The target was the DNA-binding domain-containing protein of a bacterial methylated-DNA-[protein]-cysteine S-methyltransferase.

Target sequence: MNPQHAAFIAIVRTIPPGWVMSYGQVARAAGLPRHARRVGVALKQLPEGEEAPWWRVVSGEGRISARGLDGSDDLQRVLLQHEGVQFSAEGRIDLRRFAWG

Starting minibinder sequence: RIVTLDEFDAFLDKIDDRYREKFGGEDEDLAEIVDGVLIDVAILFPLNEKNEVELEDGKAVFLEQAERVKDHPELYELFMETLREFVAQ

Computed backbone of the complex, before any changes:
């Protein structure tokens, strides 16, 4: 595994159920603040047998992707809602309430 | 036509590099929009069973997300020019 990707995944693994981080937060926590986009790449390329709560990573605006990281529009939303994360009518998560770290 | 994930990621890096070179990255609101667009492209494009990108699928996702910067004509042109170069390889 790419050392940069390993660092991002290690941060993502610390996110408890019911909490989220933005891609920018993960990148900053890993010491790579200009590399928020690469957090998404690392999660998409997660090797078989490596597990991380990828659904707990959201945009800096509190949005999830329309398609999700695995290509499913609703899976990320369902997983977060199951953990008690709330979405506004506009589909945003209030990061003041739910951002971990 | 198939490209590797690394090749597609390098294309997105080139978008980011050109944006910062031309616009300096000093407009925090615009920089945040560009970062969000590139992040969303990077997480939305599908991968085949070999972790490769079908170029037409990657292109479609990029075009969809690039709509978010249409109100900035110089930047949109930069996105489109860089895409055209990448596709022509």
């Amino acid at each position: 595994m790419n050392p940069q990707h390993a660092a991002f995944i290690a941060i993502v693994r610390t996110i408890p159920p019911g909490w989220v981080m933005s891609y920018g937060q993960v990148a900053r926590a890993a010491g790579l603040p200009r590399h928020a986009r690469r957090v998404g790449v690392a999660l998409k390329q997660l090797p078989e047998g490596e597990e991380a709560p990828w659904w707990r990573v959201v945009s800096g605006e509190g949005r999830i992707s329309a398609r999700g990281l695995d290509g499913s529009d609703d899976l990320q939303r369902v997983l977060l809602q199951h953990e008690g994360v709330q979405f506004s009518a506009e589909g945003r998560i209030d990061l003041r309430r739910f951002a971990w770290g | 036509r198939i490209v590797t994930l690394d090749e597609f990621d390098a294309f997105l890096d080139k978008i980011d590099d050109r944006y910062r070179e031309k616009f300096g990255g000093e407009d925090e609101d615009l920089a945040e929009i560009v970062d969000g667009v590139l992040i969303d492209v990077a997480i939305l494009f599908p991968l085949n069973e070999k972790n490769e990108v079908e170029l037409e699928d990657g292109k479609a996702v990029f075009l969809e997300q690039a709509e978010r910067v249409k109100d900035h004509p110089e930047l949109y042109e930069l996105f489109m020019e860089t895409l055209r170069e990448f596709v022509a390889q």

All structures and binding effects described here were predicted by a model, and none was measured experimentally.

## Mutant 1: I39W, L44M

I39W with L44M made predicted binding weaker. On binder helix 2, Ile39 had rested against target Tyr23, Ala36 and Arg37, and Leu44 against target Ser65 and Arg67. The mutant could not be placed reliably on the target. Tryptophan may have been too bulky, but the edits were not separated, and both were dropped.

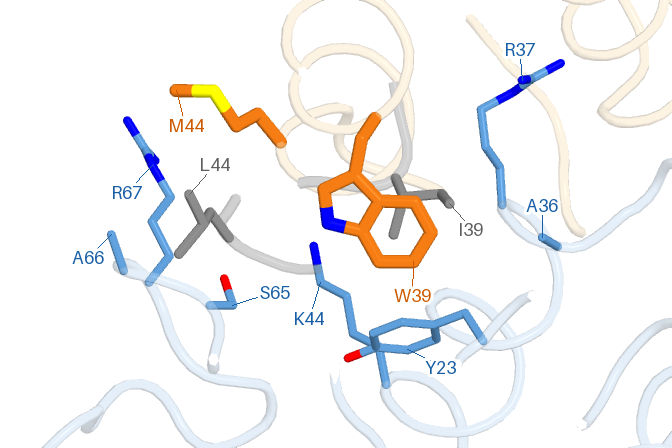
I39W and L44M near target Tyr23, Arg37, Ser65 and Arg67, with old side chains gray, new ones orange and target residues blue. Throughout, dashed lines are the polar contacts of just the one model drawn; the text goes by what most predictions agree on, which may be fewer bonds.

## Mutant 2: A42Y, I43V, L44I

Per the model, A42Y, I43V and L44I probably left recognition of the target intact. Binder position 42 traded target Arg37 for Val41 and Lys44. The binder's shorter Val43 lost target Tyr23 but kept the backbone hydrogen bond to Lys44, and its Ile44 lost target Arg67. Gains may have offset losses. The parent sequence stayed.

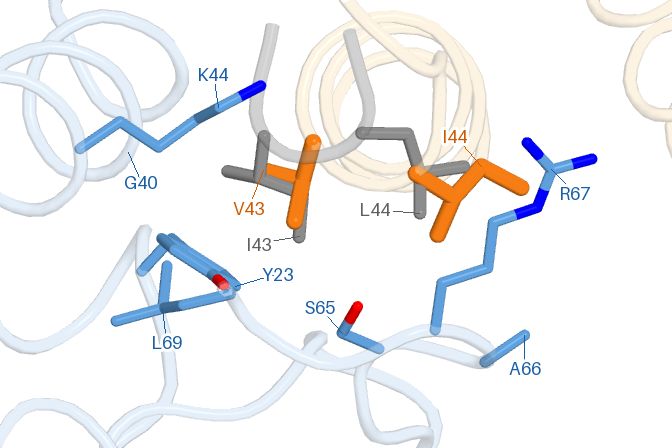
I43V and L44I near target Tyr23, Lys44, Ser65 and Arg67.

## Mutant 3: D13M

Against the target, the D13M mutant was predicted to perform on par with the parent sequence. On binder helix 1, Asp13 had formed salt bridges with target Arg37 and Arg38. Methionine lay against the same arginines, apparently an even exchange of charge pairing for packing. The edit was not kept.

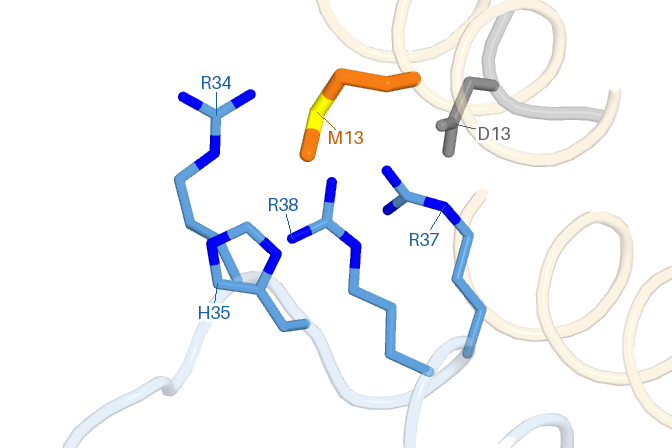
D13M beside target Arg34, His35, Arg37 and Arg38.

## Mutant 4: L12D, L44D

L12D with L44D made no appreciable difference to computed binding. Binder Asp12 added a salt bridge to target Arg37, while binder Asp44 only grazed target Lys44, Ser65 and Arg67. Elsewhere, the binder gained polar contacts through Asp17 and Asn51 but lost packing through Leu5 and Leu47. Neither edit was retained.

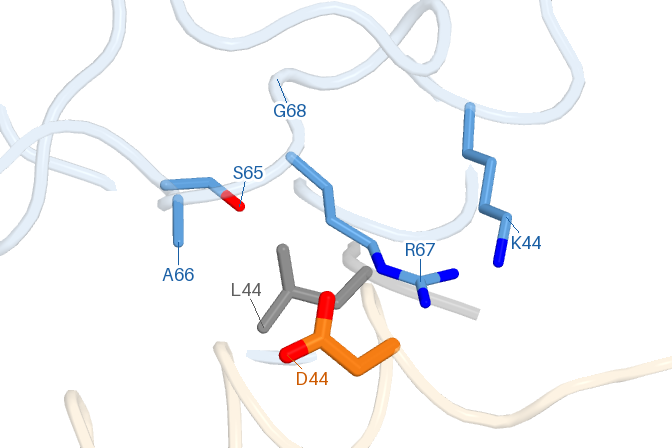
L44D near target Lys44, Ser65 and Arg67.

## Mutant 5: E32D, F45L

According to the model, E32D with F45L probably enhanced recognition. Binder Asp32 met target Gly60, where glutamate had made no lasting contact. In the binder loop, Leu45 gave up phenylalanine's contacts with target Lys44. Hydrogen bonds appeared from binder Asp9 to target Arg37 and binder Asp40 to target Ser65, while several leucine contacts vanished, suggesting a shifted fit. Both edits entered the parent sequence.

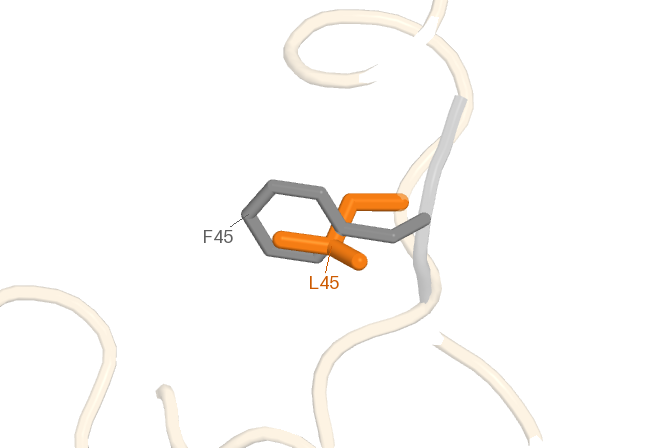
F45L, with the old binder laid onto the new pose and no target residue close enough to draw.

## Mutant 6: D17E, L38Y

The D17E, L38Y mutant matched the parent sequence in predicted performance. Binder position 17 lost a faint contact with target Arg34, and binder Tyr38 only brushed target Arg37, as leucine had. Such marginal contacts may explain the tolerance. Neither edit was kept.

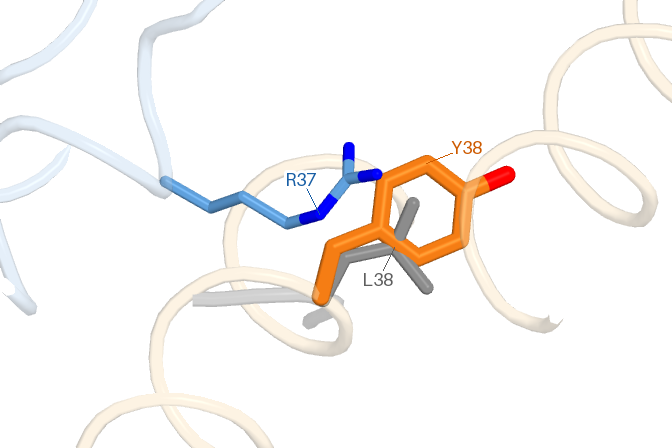
L38Y beside target Arg37.

## Mutant 7: D13M

D13M made modelled binding much stronger and joined the parent sequence. Binder position 13 exchanged a salt bridge with target Arg37 for packing against Arg34 and Arg37, whose long side chains offer methionine some nonpolar surface. Binder Leu5 also reached target Val41, and target Arg38 gained a salt bridge from binder Asp6 and packing from binder Asp9.

The same edit had been neutral in mutant 3. There, aspartate had also bridged to target Arg38, so removing it may have cost more.

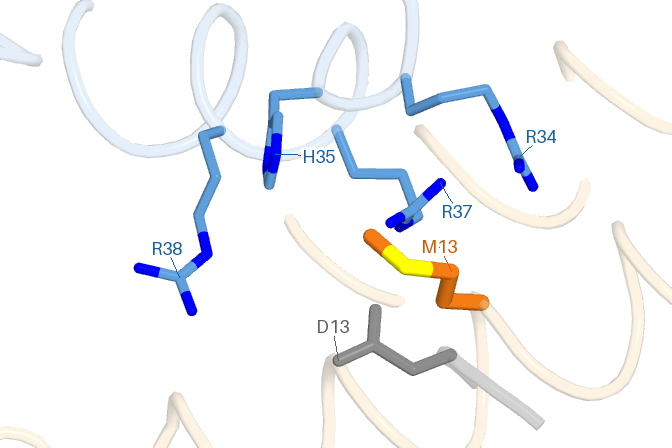
D13M among target Arg34, His35, Arg37 and Arg38.

## Mutant 8: L12N, L38G

Per the model, L12N with L38G probably impaired recognition severely. Binder Asn12 still touched target Arg37, but binder Gly38 lost leucine's contact with it. That arginine also lost binder Asp9 and Met13 and paired with binder Asp16 instead. Glycine may have left a gap or loosened helix 2, though its effect was not isolated. The pair was dropped.

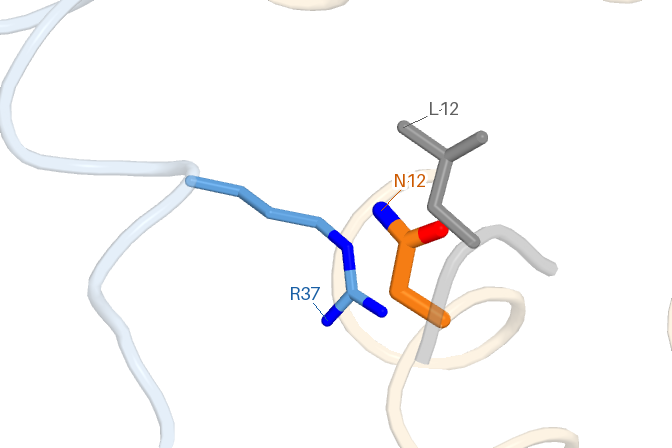
L12N beside target Arg37.

## Mutant 9: M13E, D32L

The M13E, D32L mutant was predicted to perform far worse than the parent sequence, which stayed. Binder Glu13 replaced methionine's packing with a salt bridge to target Arg37, and binder Leu32 kept target Gly60 but lost Glu61. The helix 1 contacts with target Val41 and Arg38 that had arrived with methionine disappeared.

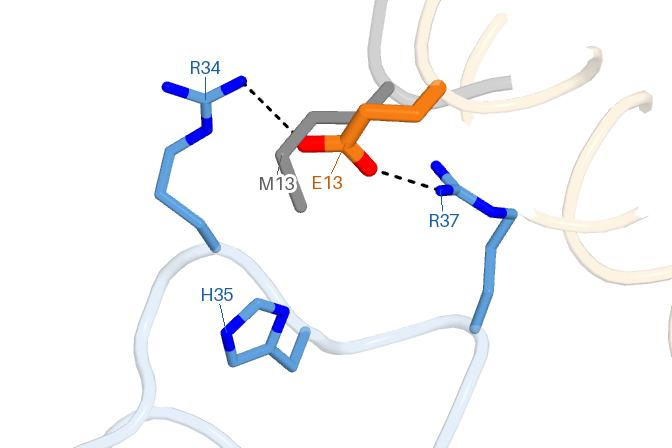
M13E near target Arg34, His35 and Arg37.

## Mutant 10: D32N, L45E, N51R

D32N, L45E and N51R made expected binding much weaker. Binder Asn32 hydrogen-bonded to the backbone of target Gly60 but lost Glu61. Binder Glu45 lacked the backbone hydrogen bond to target Lys44 that leucine made in the current parent sequence, while binder Arg51 preserved a hydrogen bond to target Gln45. Helix 1 also lost contacts, leaving no single clear cause. All were discarded.

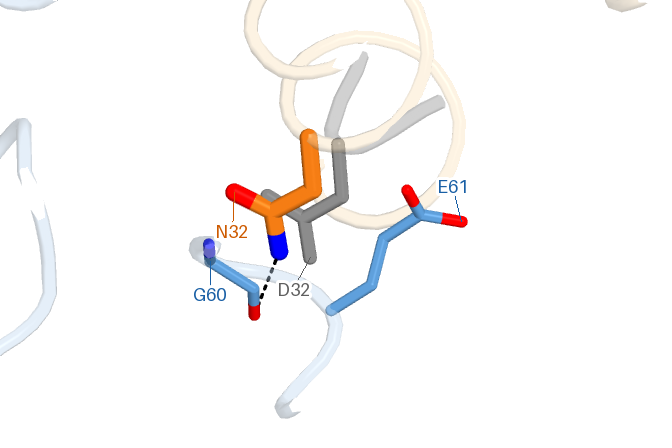
D32N beside target Gly60 and Glu61.

## Mutant 11: D32K, L45P, L47P

The model indicated that D32K, L45P and L47P probably impaired recognition. Despite its complementary charge, binder Lys32 lost target Glu61. Binder Pro45 kept the backbone bond to target Lys44, and binder position 47 remained peripheral. Binder Ile43 left target Tyr23, perhaps because the prolines constrained the adjoining loop. The parent sequence stayed.

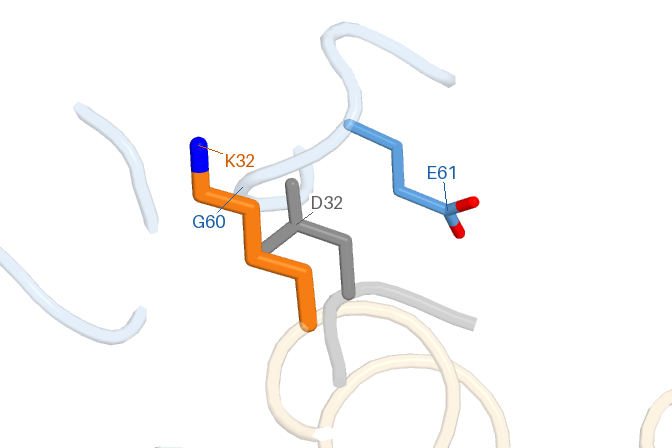
D32K beside target Gly60 and Glu61.

## Mutant 12: M13E, D32E

In the predictions, the M13E, D32E mutant fared far worse than the parent sequence and was dropped. Binder Glu13 formed salt bridges with target Arg37 and Arg38, but methionine's packing went, along with contacts from binder Leu5, Asp6 and Asp9. Binder Glu32 lost target Glu61. The new charge pairs apparently could not compensate.

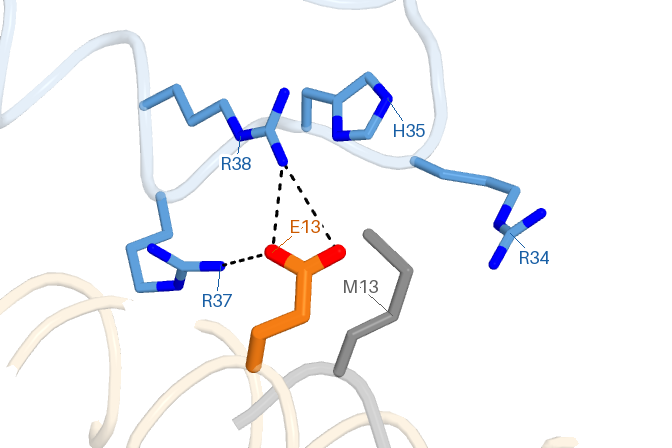
M13E among target Arg34, His35, Arg37 and Arg38.

## Mutant 13: M13R

M13R made predicted binding much weaker. Where methionine had nestled against target Arg34 and Arg37, binder Arg13 brought a positive charge close to the latter, and binder Asp16 lost its salt bridge to the former. Repulsion and lost packing were the likely causes. The edit was rejected.

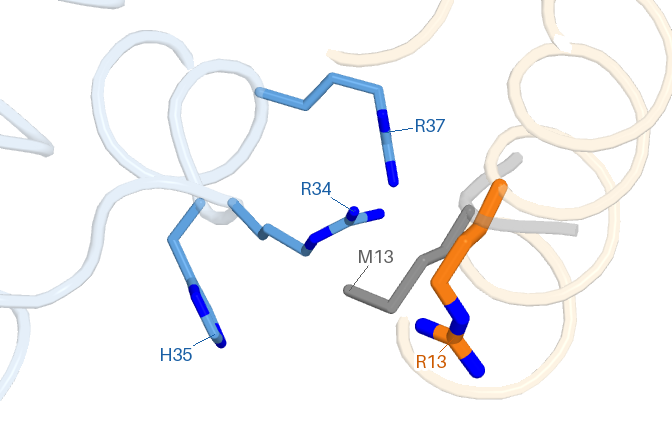
M13R near target Arg34, His35 and Arg37.

## Mutant 14: L12D, I43D, N51S

Per the model, L12D, I43D and N51S probably damaged recognition greatly. No dependable bound structure emerged. Previously, binder Leu12 had touched target Arg37, binder Ile43 had covered target Tyr23 and Gly40, and binder Asn51 had hydrogen-bonded to target Gln45. Since mutant 4 tolerated L12D, a charge at position 43 was a plausible but unproven cause. Nothing was kept.

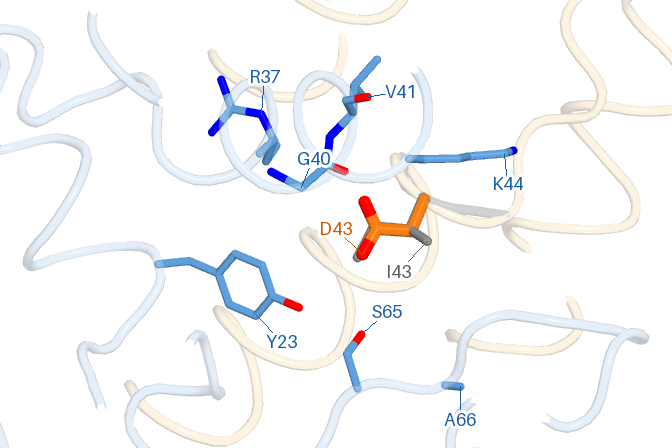
I43D, with the mutant laid onto the earlier design's pose, near target Tyr23, Gly40 and Lys44.

## Mutant 15: D6S, D32E, R68K

The D6S, D32E, R68K mutant was computed to perform about as well as the parent sequence, which stayed. Binder Ser6 lost the salt bridge to target Arg38, and binder Glu32 and Lys68 no longer met target Glu61. Tolerance of D32E here pointed to M13E as the main liability in mutant 12.

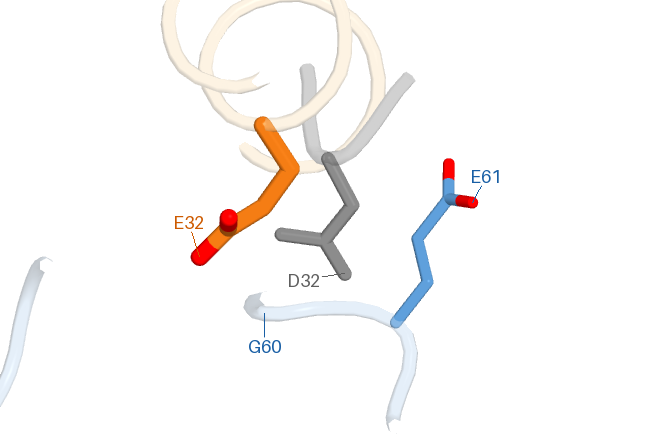
D32E beside target Gly60 and Glu61.

## Mutant 16: D16Y, L45W, N51H

D16Y, L45W and N51H made modelled binding much weaker. Binder Tyr16 gave up the salt bridge to target Arg34 and leaned on Arg37, possibly displacing binder Asp9 and Met13 from it. Binder His51 touched target Gln45 without the former hydrogen bond, while binder Trp45 kept the backbone bond to target Lys44. None was retained.

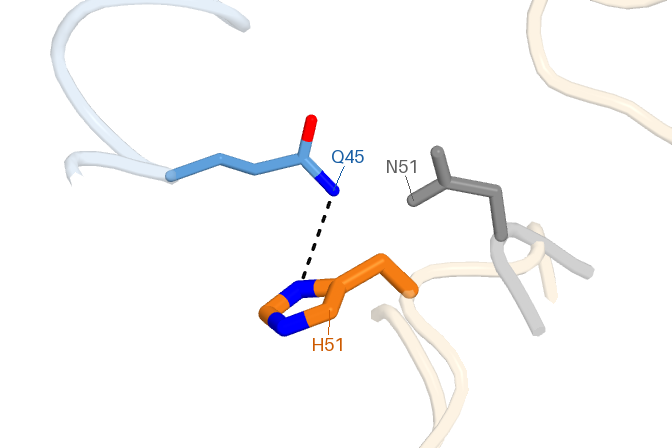
N51H beside target Gln45.

## Mutant 17: L12G, I33K, D35E

According to the model, L12G, I33K and D35E probably enhanced recognition, and all were kept. Binder Lys33 settled against target Glu61, which isoleucine had only skimmed, plausibly helped by its opposite charge. Binder Gly12 largely released target Arg37, and binder Glu35 made faint new contact with target Gly24 and Ala36. Binder Asp9 and Met13 both gained target His35, though methionine left target Arg37. No single edit could be credited.

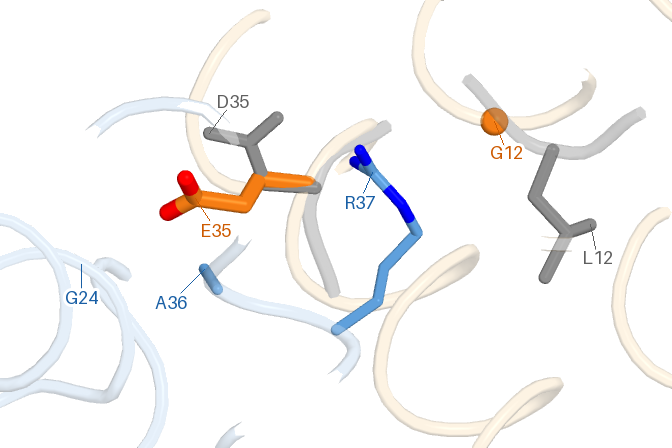
L12G and D35E near target Gly24, Ala36 and Arg37.

## Final design

Mutant 17 was the best overall and was predicted to bind far better than the start. It carried L12G, D13M, E32D, I33K, D35E and F45L.

Final sequence: RIVTLDEFDAFGMKIDDRYREKFGGEDEDLADKVEGVLIDVAILLPLNEKNEVELEDGKAVFLEQAERVKDHPELYELFMETLREFVAQ

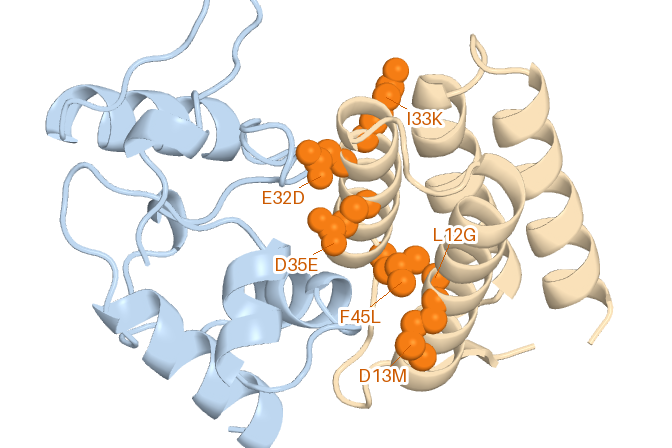
The final complex, with the target pale blue, the binder pale orange and side chains that differ from the start as orange spheres.

## What the predictions favored

At the target's basic patch of Arg34, His35, Arg37 and Arg38, the predictions favored a mix of acidic and nonpolar side chains: binder Asp9 for salt bridges and Met13 for packing. Methionine gave the only gain isolated to one edit, and only with E32D and F45L present.

On helix 2, the best designs kept aliphatic Leu38, Ile39 and Ile43 against the surface formed by target Tyr23, Ala36, Arg37 and Gly40. Binder Asp32 and Lys33 near target Glu61, and a hydrogen-bonding Asn51 at target Gln45, were supported only by combined edits.

The predictions disfavored a positive charge at binder position 13, and probably glutamate there too. Glycine at binder position 38, tryptophan at 39, aspartate at 43, tyrosine at 16 and loop prolines all appeared in poorer combinations and warranted caution.